The target was a DUF6900 domain-containing protein from the Burkholderia cepacia complex, possibly a single domain of it.

Target sequence: MTTKMTRMTRQRYDEIIENTARQVLRVETLDVRGSVELDYHWLSVTQIRDALEAAYHDGSHYQWEPKPTGRYKGGG

Its site combined two helical stretches with a loop near the N-terminus. The binder was an antibody Fv.

Starting design: VH: QVQLQESGAEVMKPGASVKISCKATGYTSTNNFLEWVKQRPGHGLEWIGEIEIEEGDTYYNEKFKGKATFTADTSSNTAYMQLSSLTSEDSAVYYCARRFNFEDYWGQGTTLTVSS VL: DIELTQSPATLSVTPGDSVSLSCRASQSVTLFLHWYQQKSHESPRLLIKYRSQSMSGIPSRFSGSGSGTDFTLSINSVETEDFGMYFCQQTLSYPYTFGGGTKLEIK

Predicted complex (target, then binder):
């Protein structure tokens, strides 16, 4: 059975991105704070890859628009 | 402080149905997925599936389709799992959990015993 | 379904020993492999998310490594509180299968 995927919202999107930055990159926030010390970080390519993959995977639970039910063409 | 409180232990006869609840308190995330996990005595863990509580979207392990049905009451932030046509194979501890993203919240477990 | 095979089934050790627990996936799960601890009569607790990311409050003696199909949970200098069951889980694709577990017990 095809089921509707949950809608992505800006709030859900931002929460996933910020939590991933905090937990994987060890970055307090992705907001620009206006100084080199606060806005620039030394990161390995492994940290960067892991963060991008984690955020992408978590985001894949959602879609920006609802998927058609049963592809709406006769599914249920 | 986030807490998941499950309903109490159940003793049921084969063929019956049971509904286990999981109420969340203190939860503030907009990512509102709740999972159900089965653990038989002396066995590992089995993922039953999950429900997104706000919109009601459900995702089942194919092994449990027809056995488990998820519902939710958004106003009380409570998820439910109904198990139907109970057999002795359904005797287990059942956990609800919120583990989306970097969350790790588990209910205390609900023991289900199915015996004649 | 992606099958996860944990080995050994049981590890008997003395406090202070260092150990490694293995989890092998039947196909690549990339980094989407997680480690849980479960003590007797308790709910599981997530130790390591996404292969190697330690959860908040987890002692530094726990670490995760590996990739693809072969994953390791390492415990440096086992403490008495560490005895219990350890499970791996994959979340690359539904169903989110668990390994069969490794029991860590006192020798």
């Amino acid at each position: 059975m095809t089921t509707k995927m949950t809608r992505m919202t800006r709030q859900r999107y931002d929460e996933i991105i910020e939590n991933t930055a905090r937990q994987v990159l060890r970055v307090e926030t992705l907001d620009v704070r206006g100084s080199v010390e606060l806005d620039y970080h030394w990161l390995s390519v492994t940290q960067i890859r892991d963060a991008l993959e984690a955020a992408y995977h978590d985001g894949s639970h959602y879609q920006w628009e609802p998927k058609p039910t049963g592809r709406y063409k006769g599914g249920g | 402080q986030v807490q998941l409180q499950e309903s109490g232990a159940e003793v049921m006869k084969p063929g019956a149905s049971v509904k286990i609840s999981c109420k969340a308190t203190g939860y503030t995330s907009t990512n509102n997925f709740l999972e159900w996990v089965k653990q038989r005595p002396g066995h590992g863990l089995e993922w039953i599936g999950e429900i997104e509580i706000e919109e009601g979207d459900t995702y089942y392990n194919e092994k449990f389709k027809g056995k488990a049905t998820f519902t939710a009451d958004t106003s009380s932030n409570t998820a439910y799992m109904q198990l139907s046509s109970l057999t002795s194979e359904d005797s287990a501890v059942y956990y609800c959990a919120r583990r989306f993203n970097f969350e790790d919240y588990w209910g205390q477990g609900t023991t289900l015993t199915v015996s004649s | 379904d992606i099958e996860l095979t944990q080995s050994p089934a049981t590890l008997s050790v003395t406090p202070g020993d260092s150990v490694s627990l293995s989890c092998r996936a039947s196909q690549s799960v990339t980094l989407f492999l997680h480690w849980y601890q479960q003590k007797s009569h308790e709910s599981p607790r997530l130790l390591i998310k996404y292969r190697s990311q330690s959860m908040s409050g987890i002692p530094s003696r726990f670490s995760g490594s590996g990739s693809g199909t072969d994953f390791t949970l390492s415990i440096n200098s086992v403490e008495t509180e560490d005895f219990g069951m350890y499970f791996c889980q994959q979340t690359l694709s539904y169903p989110y299968t668990f390994g069969g577990g490794t029991k860590l017990e006192i020798k």

Numbering runs sequentially along each chain. Binder residues are marked VH or VL, and unmarked residues belong to the target. Initially, CDR-H2 met the loop at Thr6 and Arg7, CDR-H1 faced Glu15 on the first helical stretch, VL lay along the second from Asp50 to His61, and CDR-H3 spanned both.

All structures and changes in binding here were computed by a model, and none was measured. Each mutant was built on and compared with the best design so far, called the reference.

## Mutant 1

VH Y59F + VH F102Y changed a tyrosine that grazed the N-terminal loop and His61, and a phenylalanine resting against Thr20, Gln23 and Val24. The model found binding about as likely as before, so the starting design remained the reference. VH Tyr102 kept those contacts and added Asn19, suggesting room for a hydroxyl, while VH Phe59 made no lasting contact.

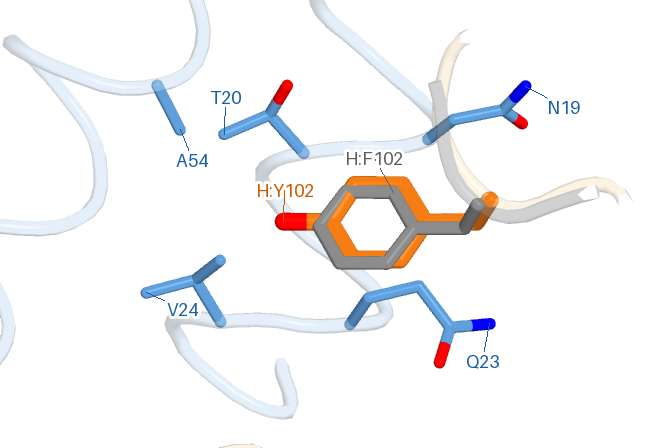
VH F102Y beside Asn19, Thr20, Gln23 and Val24, with the old side chain gray, the new one orange and target residues blue. The close-ups each come from a single predicted structure, whose polar contacts are dashed; the description keeps to bonds found in a majority of the models.

## Mutant 2

Before VH N31M + VH F102L + VL S52D + VL L92I, VH Asn31 hydrogen-bonded to Glu15 and Tyr62, VH Phe102 covered the Val24 patch, and the two VL residues brushed Asp50 and His57. The mutant was less likely to bind, by the model, and was dropped. No reliable pose emerged. Lost hydrogen bonds or a new acid near Asp50 may have contributed.

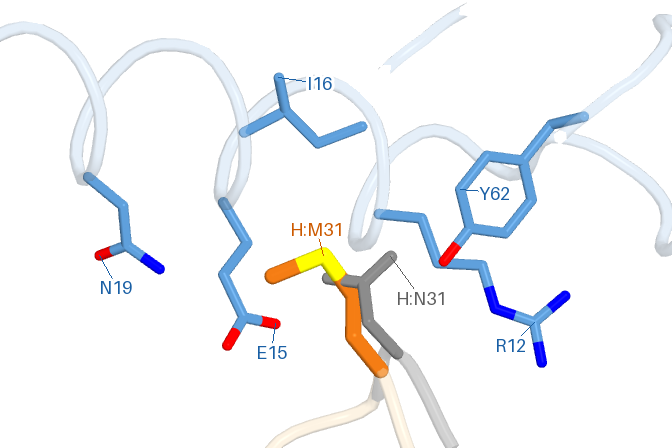
VH N31M near Glu15, Ile16 and Tyr62.

## Mutant 3

VH Y59L replaced the tyrosine that skimmed the N-terminal loop and His61. The predicted likelihood of binding was essentially unchanged, and the reference stayed. VH Leu59 had no steady partner, while VL Tyr94 gained a hydrogen bond to His61. The ring at VH position 59 seemed dispensable in this design.

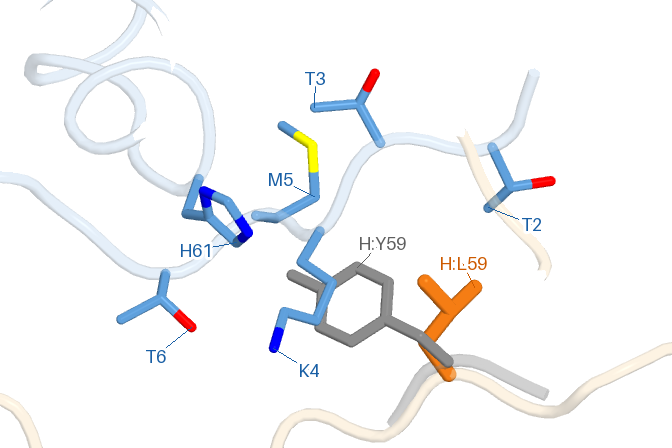
VH Y59L beside Thr3, Lys4, Met5, Thr6 and His61.

## Mutant 4

VL R51Y exchanged the arginine that formed a salt bridge with Asp50. By the model, binding became far less likely, and the substitution was discarded. The complex could not be placed with confidence, but this single change suggested that the charge pair mattered, since a neutral tyrosine cannot reproduce it.

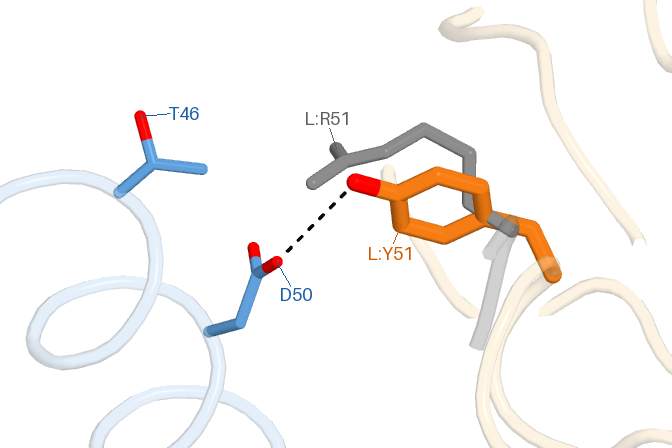
VL R51Y with Thr46 and Asp50.

## Mutant 5

VH T30K + VH N31R + VH E55Q + VH T58N altered two hydrogen-bond partners of Glu15, a glutamate paired with Arg7 and Arg12, and a threonine without steady contact. The model rated this mutant far less likely to bind, leaving the reference in place. Its pose was uncertain. Adding two positive charges and removing a negative one near the target's arginines may have caused repulsion.

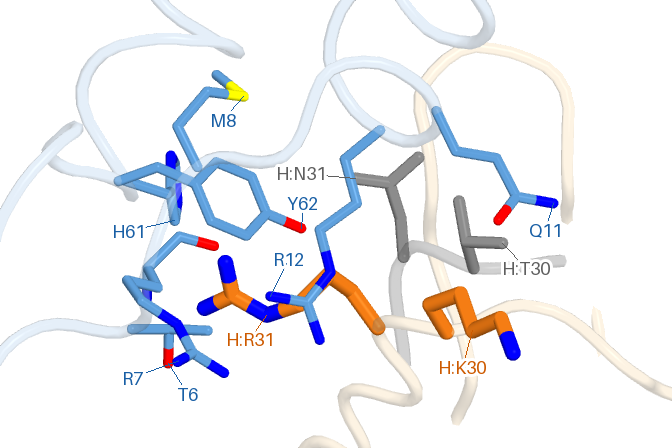
VH T30K + VH N31R laid onto the reference pose, near Arg7, Gln11, Arg12 and Tyr62.

## Mutant 6

VL Y50N + VL R51Y replaced a tyrosine that leaned on Ala54 and hydrogen-bonded to Asp58, along with the arginine paired with Asp50. Binding was far less likely in the model, and neither substitution was kept. There was no dependable pose. Because VL R51Y alone had been very costly, the effect of VL Y50N remained unknown.

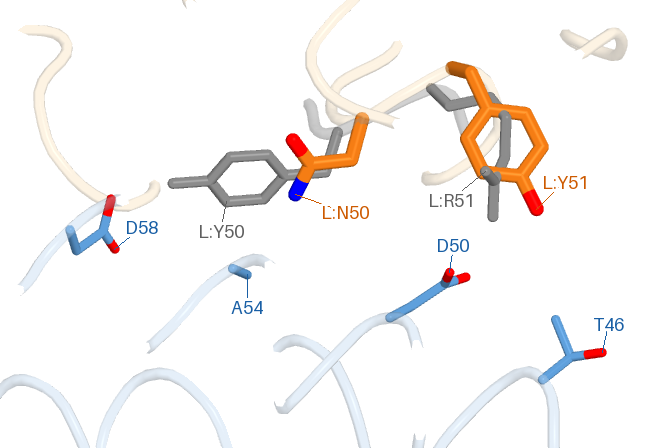
VL Y50N + VL R51Y facing Asp50, Ala54 and Asp58.

## Mutant 7

VH E50N + VH F100Y changed a glutamate at the edge of His61 and a phenylalanine nestled among Ile16, Asp58, His61 and Tyr62. The model judged the mutant about as likely to bind as the reference, which was retained. VH Tyr100 gave up Ile16 but hydrogen-bonded to the Asp58 backbone, perhaps an even trade. VH Asn50 held no steady contact.

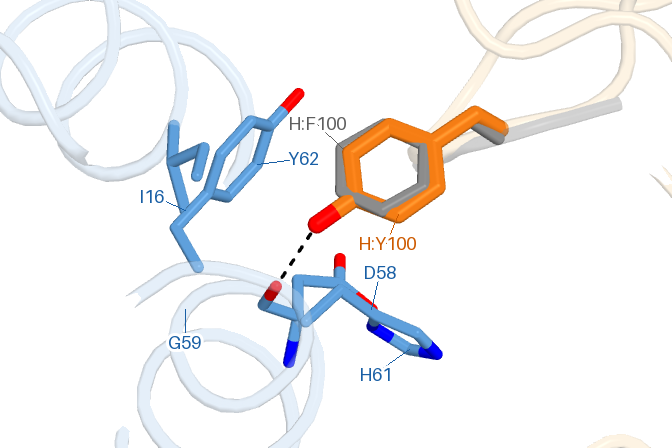
VH F100Y among Ile16, Asp58, His61 and Tyr62.

## Mutant 8

VH D57N neutralized an aspartate that hydrogen-bonded to the backbone and side chain of Thr6. This mutant was more likely to bind, by the model, and became the reference. VH Asn57 kept the side-chain bond and lay against Lys4. Elsewhere, VH Glu55 lost its salt bridge to Arg12, and VH Glu103 came near the like-charged Glu15. These contacts did not readily explain the gain, though an amide may have eased charge crowding in the acidic CDR-H2.

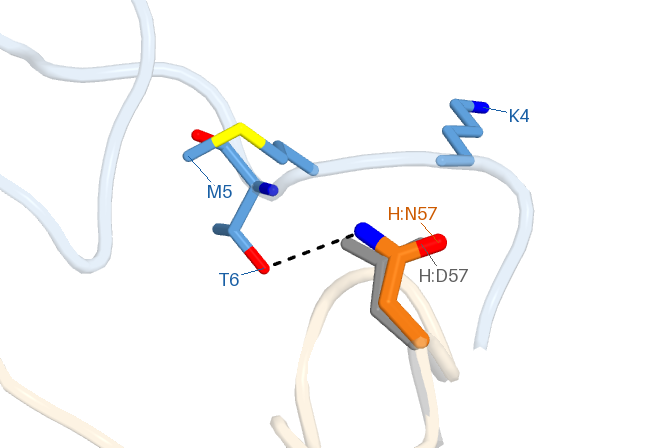
VH D57N beside Lys4, Met5 and Thr6.

## Mutant 9

VH F100G + VL R51M replaced the ring among Ile16, Asp58, His61 and Tyr62, and the partner of Asp50. The modelled likelihood of binding fell sharply, so the pair was set aside. No trustworthy pose resulted. Glycine probably left a cavity, and methionine cannot form a salt bridge, so either could have been responsible.

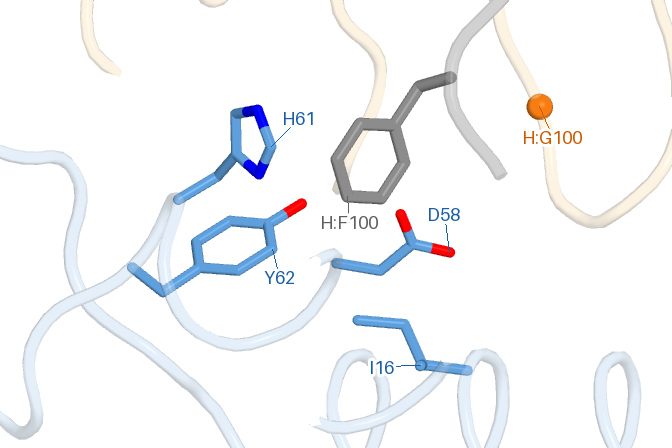
VH F100G with Ile16, Asp58, His61 and Tyr62.

## Mutant 10

VL F32S + VL L92N changed a phenylalanine lying on Ala54 and His57, and a leucine whose backbone hydrogen-bonded to His57. According to the model, this mutant was far less likely to bind, and the reference stood. The pose was unresolved, but two smaller polar residues may have stripped nonpolar cover from around His57.

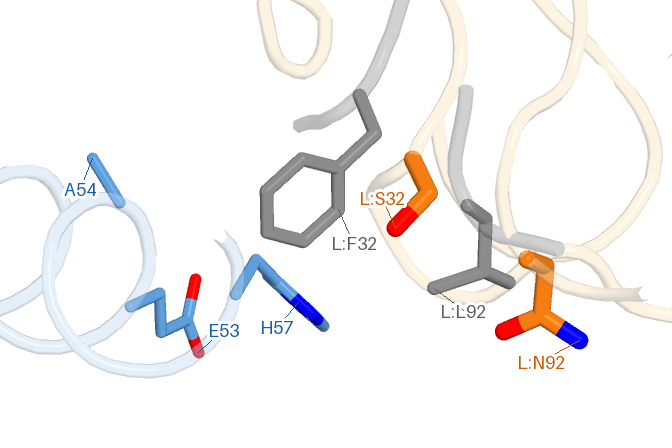
VL F32S + VL L92N near Glu53, Ala54 and His57.

## Mutant 11

VH T30K + VH F100Y + VL S54A + VL Y96K altered the ring beside Ile16 and Tyr62, plus hydrogen-bond partners of Glu15, Gln23 and His61. Binding was predicted to be far less likely, and nothing was carried forward. The model settled on no pose. VH F100Y had been tolerated in mutant 7, so the two lysines were more plausible causes, though neither was isolated.

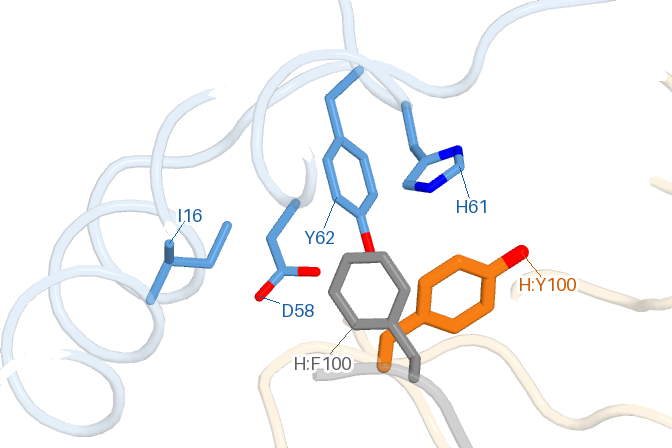
VH F100Y beside Ile16, Asp58, His61 and Tyr62.

## Mutant 12

Before VH S29Y + VH T58D + VH F100L + VL L31W, VH Ser29 hydrogen-bonded to Glu15, VH Thr58 lacked a steady partner, VH Phe100 bridged the helices, and VL Leu31 touched Asp50 and Glu53. The combination came out far less likely to bind in the model and was dropped. Without a credible pose, crowding by the new rings and poorer filling by leucine remained guesses.

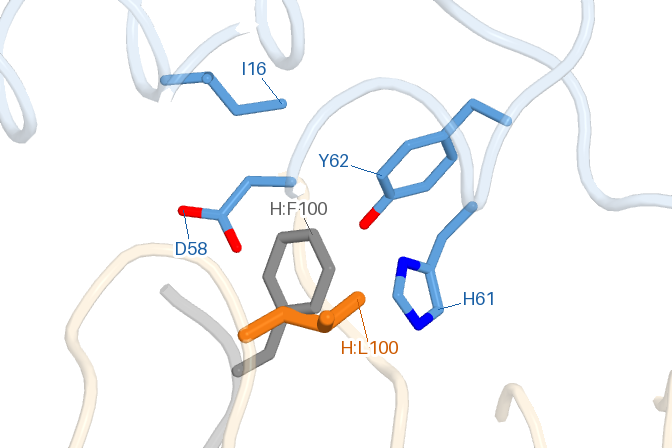
VH F100L among Ile16, Asp58, His61 and Tyr62.

## Mutant 13

VH N101K replaced an asparagine that hydrogen-bonded to Asn19 and Asp58. This alone made binding far less likely, by the model, and the reference was kept. No firm pose was found. Despite the nearby Asp58, a long, charged side chain apparently suited this spot less than an amide, which can both donate and accept hydrogen bonds.

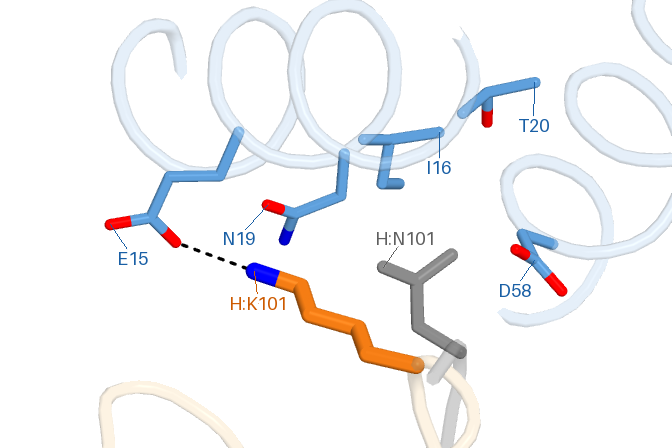
VH N101K near Ile16, Asn19, Thr20 and Asp58.

## Mutant 14

VH F33H + VH N101Q + VL L31I + VL S54V changed, in order, residues contacting His61 and Tyr62, Asn19 and Asp58, Asp50 and Glu53, and Gln23. The model found this mutant more likely to bind, and all four substitutions entered the reference.

VH Gln101 kept both hydrogen bonds and added others to Thr20 and the Ile16 backbone. VH His33 hydrogen-bonded to Tyr62, VL Ile31 rested on Asp50, and the VL Val54 backbone bonded to Arg26. VH Glu103 no longer sat close to Glu15. The longer amide plausibly linked the helices better, but no substitution could be credited alone.

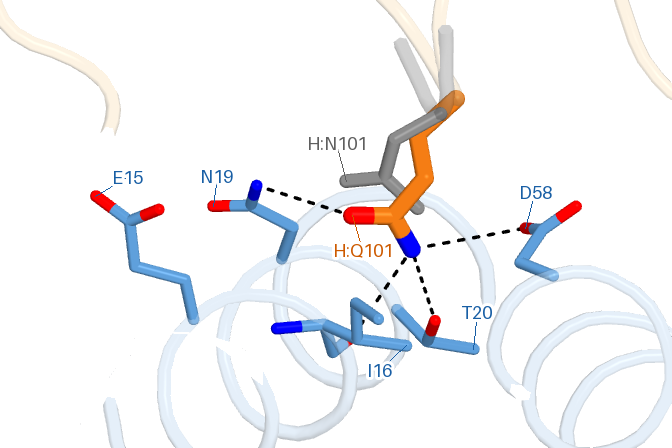
VH N101Q with Ile16, Asn19, Thr20 and Asp58.

## Mutant 15

VH T30H + VH N31R + VL Q53M + VL Y96T replaced two hydrogen-bond partners of Glu15, a glutamine against Val24, and a tyrosine bonded to His61. By the model, the mutant was far less likely to bind, and it was not adopted.

VH His30 hydrogen-bonded to Gln11 and Glu15, VH Arg31 formed a salt bridge with Glu15, and VL Met53 touched Gln23 and Val24. However, VL Thr96 lost His61, VH Ser29 lost Glu15, and VH Glu52 and VH Glu54 lost salt bridges to Arg12. Those losses may have outweighed the new contacts.

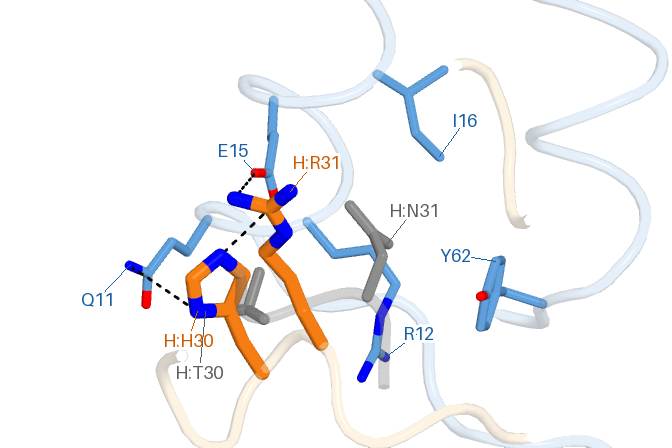
VH T30H + VH N31R beside Gln11, Arg12, Glu15 and Tyr62.

## Mutant 16

VH N31Y + VL F32I exchanged the asparagine bonded to Glu15 and Tyr62, and the ring covering Glu53, Ala54 and His57. Binding became more likely in the model, making this the reference. VH Tyr31 lay across Glu15 and Ile16 and hydrogen-bonded to Asn19, while VL Ile32 retained only His57. VH Thr30 gained packing against Arg12 and Glu15, although VH Glu52 lost its Arg12 salt bridge and VL Leu92 its bond to His57. A closer fit along the first helix may have helped, but the substitutions were not tested separately.

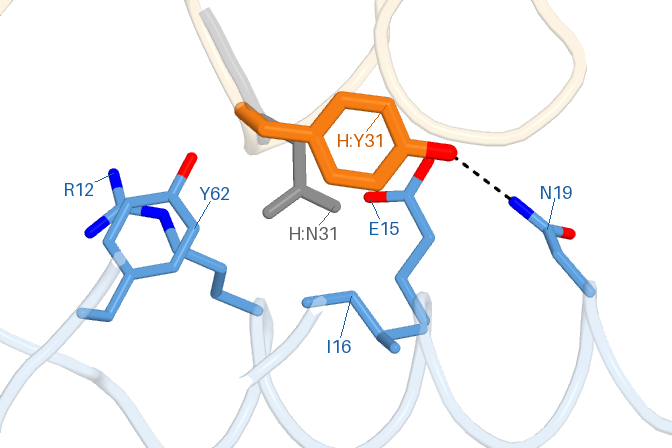
VH N31Y with Glu15, Ile16, Asn19 and Tyr62.

## Mutant 17

VH E55A shortened a glutamate that touched Thr6 and hydrogen-bonded to the Arg7 backbone. The model rated it less likely to bind, so the glutamate stayed. VH Ala55 only grazed Lys4 and Thr6, and its methyl group presumably could not replace that hold on the loop.

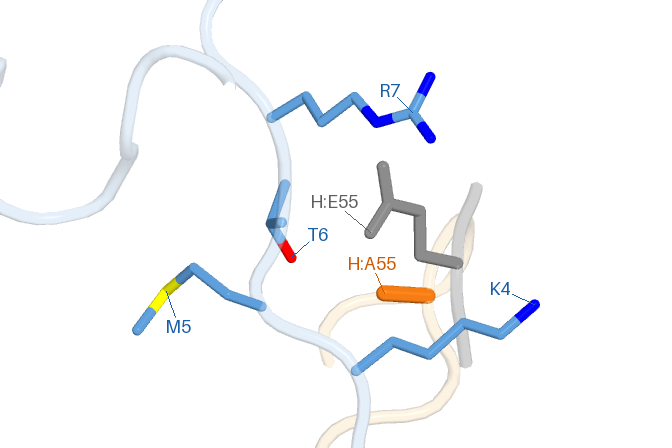
VH E55A beside Lys4, Thr6 and Arg7.

## The final design and the target's preferences

Mutant 16 was the best overall, carrying VH N31Y + VH F33H + VH D57N + VH N101Q + VL L31I + VL F32I + VL S54V. By the model, it was far more likely to bind than the starting design, and its interface was predicted with confidence.

Final design: VH: QVQLQESGAEVMKPGASVKISCKATGYTSTYNHLEWVKQRPGHGLEWIGEIEIEEGNTYYNEKFKGKATFTADTSSNTAYMQLSSLTSEDSAVYYCARRFQFEDYWGQGTTLTVSS VL: DIELTQSPATLSVTPGDSVSLSCRASQSVTIILHWYQQKSHESPRLLIKYRSQVMSGIPSRFSGSGSGTDFTLSINSVETEDFGMYFCQQTLSYPYTFGGGTKLEIK

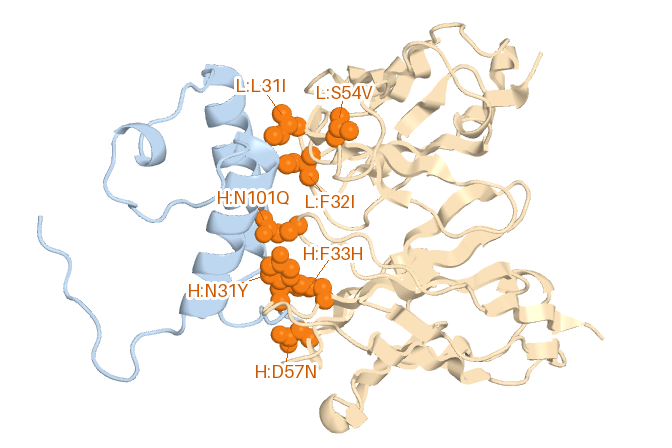
The whole final complex, with the target pale blue, the binder pale orange and side chains differing from the start as orange spheres.

Between the helices, the predictions favored an aromatic ring at VH position 100 and an amide at VH position 101, where glutamine reached Thr20 and Asp58. Along the first helix, the preferred design offered hydroxyls to Glu15 from VH Ser29 and VH Thr30, and aromatic surfaces from VH Tyr31 and VH Phe102. Along the second, it paired VL Arg51 with Asp50, put nonpolar VL Ile32 against His57, and hydrogen-bonded to Asp58, His61 and the adjoining Tyr62 through VL Tyr50, VL Tyr96 and VH His33. At the N-terminal loop, the predictions favored neutral VH Asn57 beside VH Glu55.

The clearest changes to avoid, each predicted to be harmful alone, were VL R51Y, VH N101K and VH E55A. With evidence only from combinations, the predictions also disfavored positive charges at VH positions 30 and 31, loss of the ring at VH position 100 or VL position 96, and a small polar residue at VL position 32.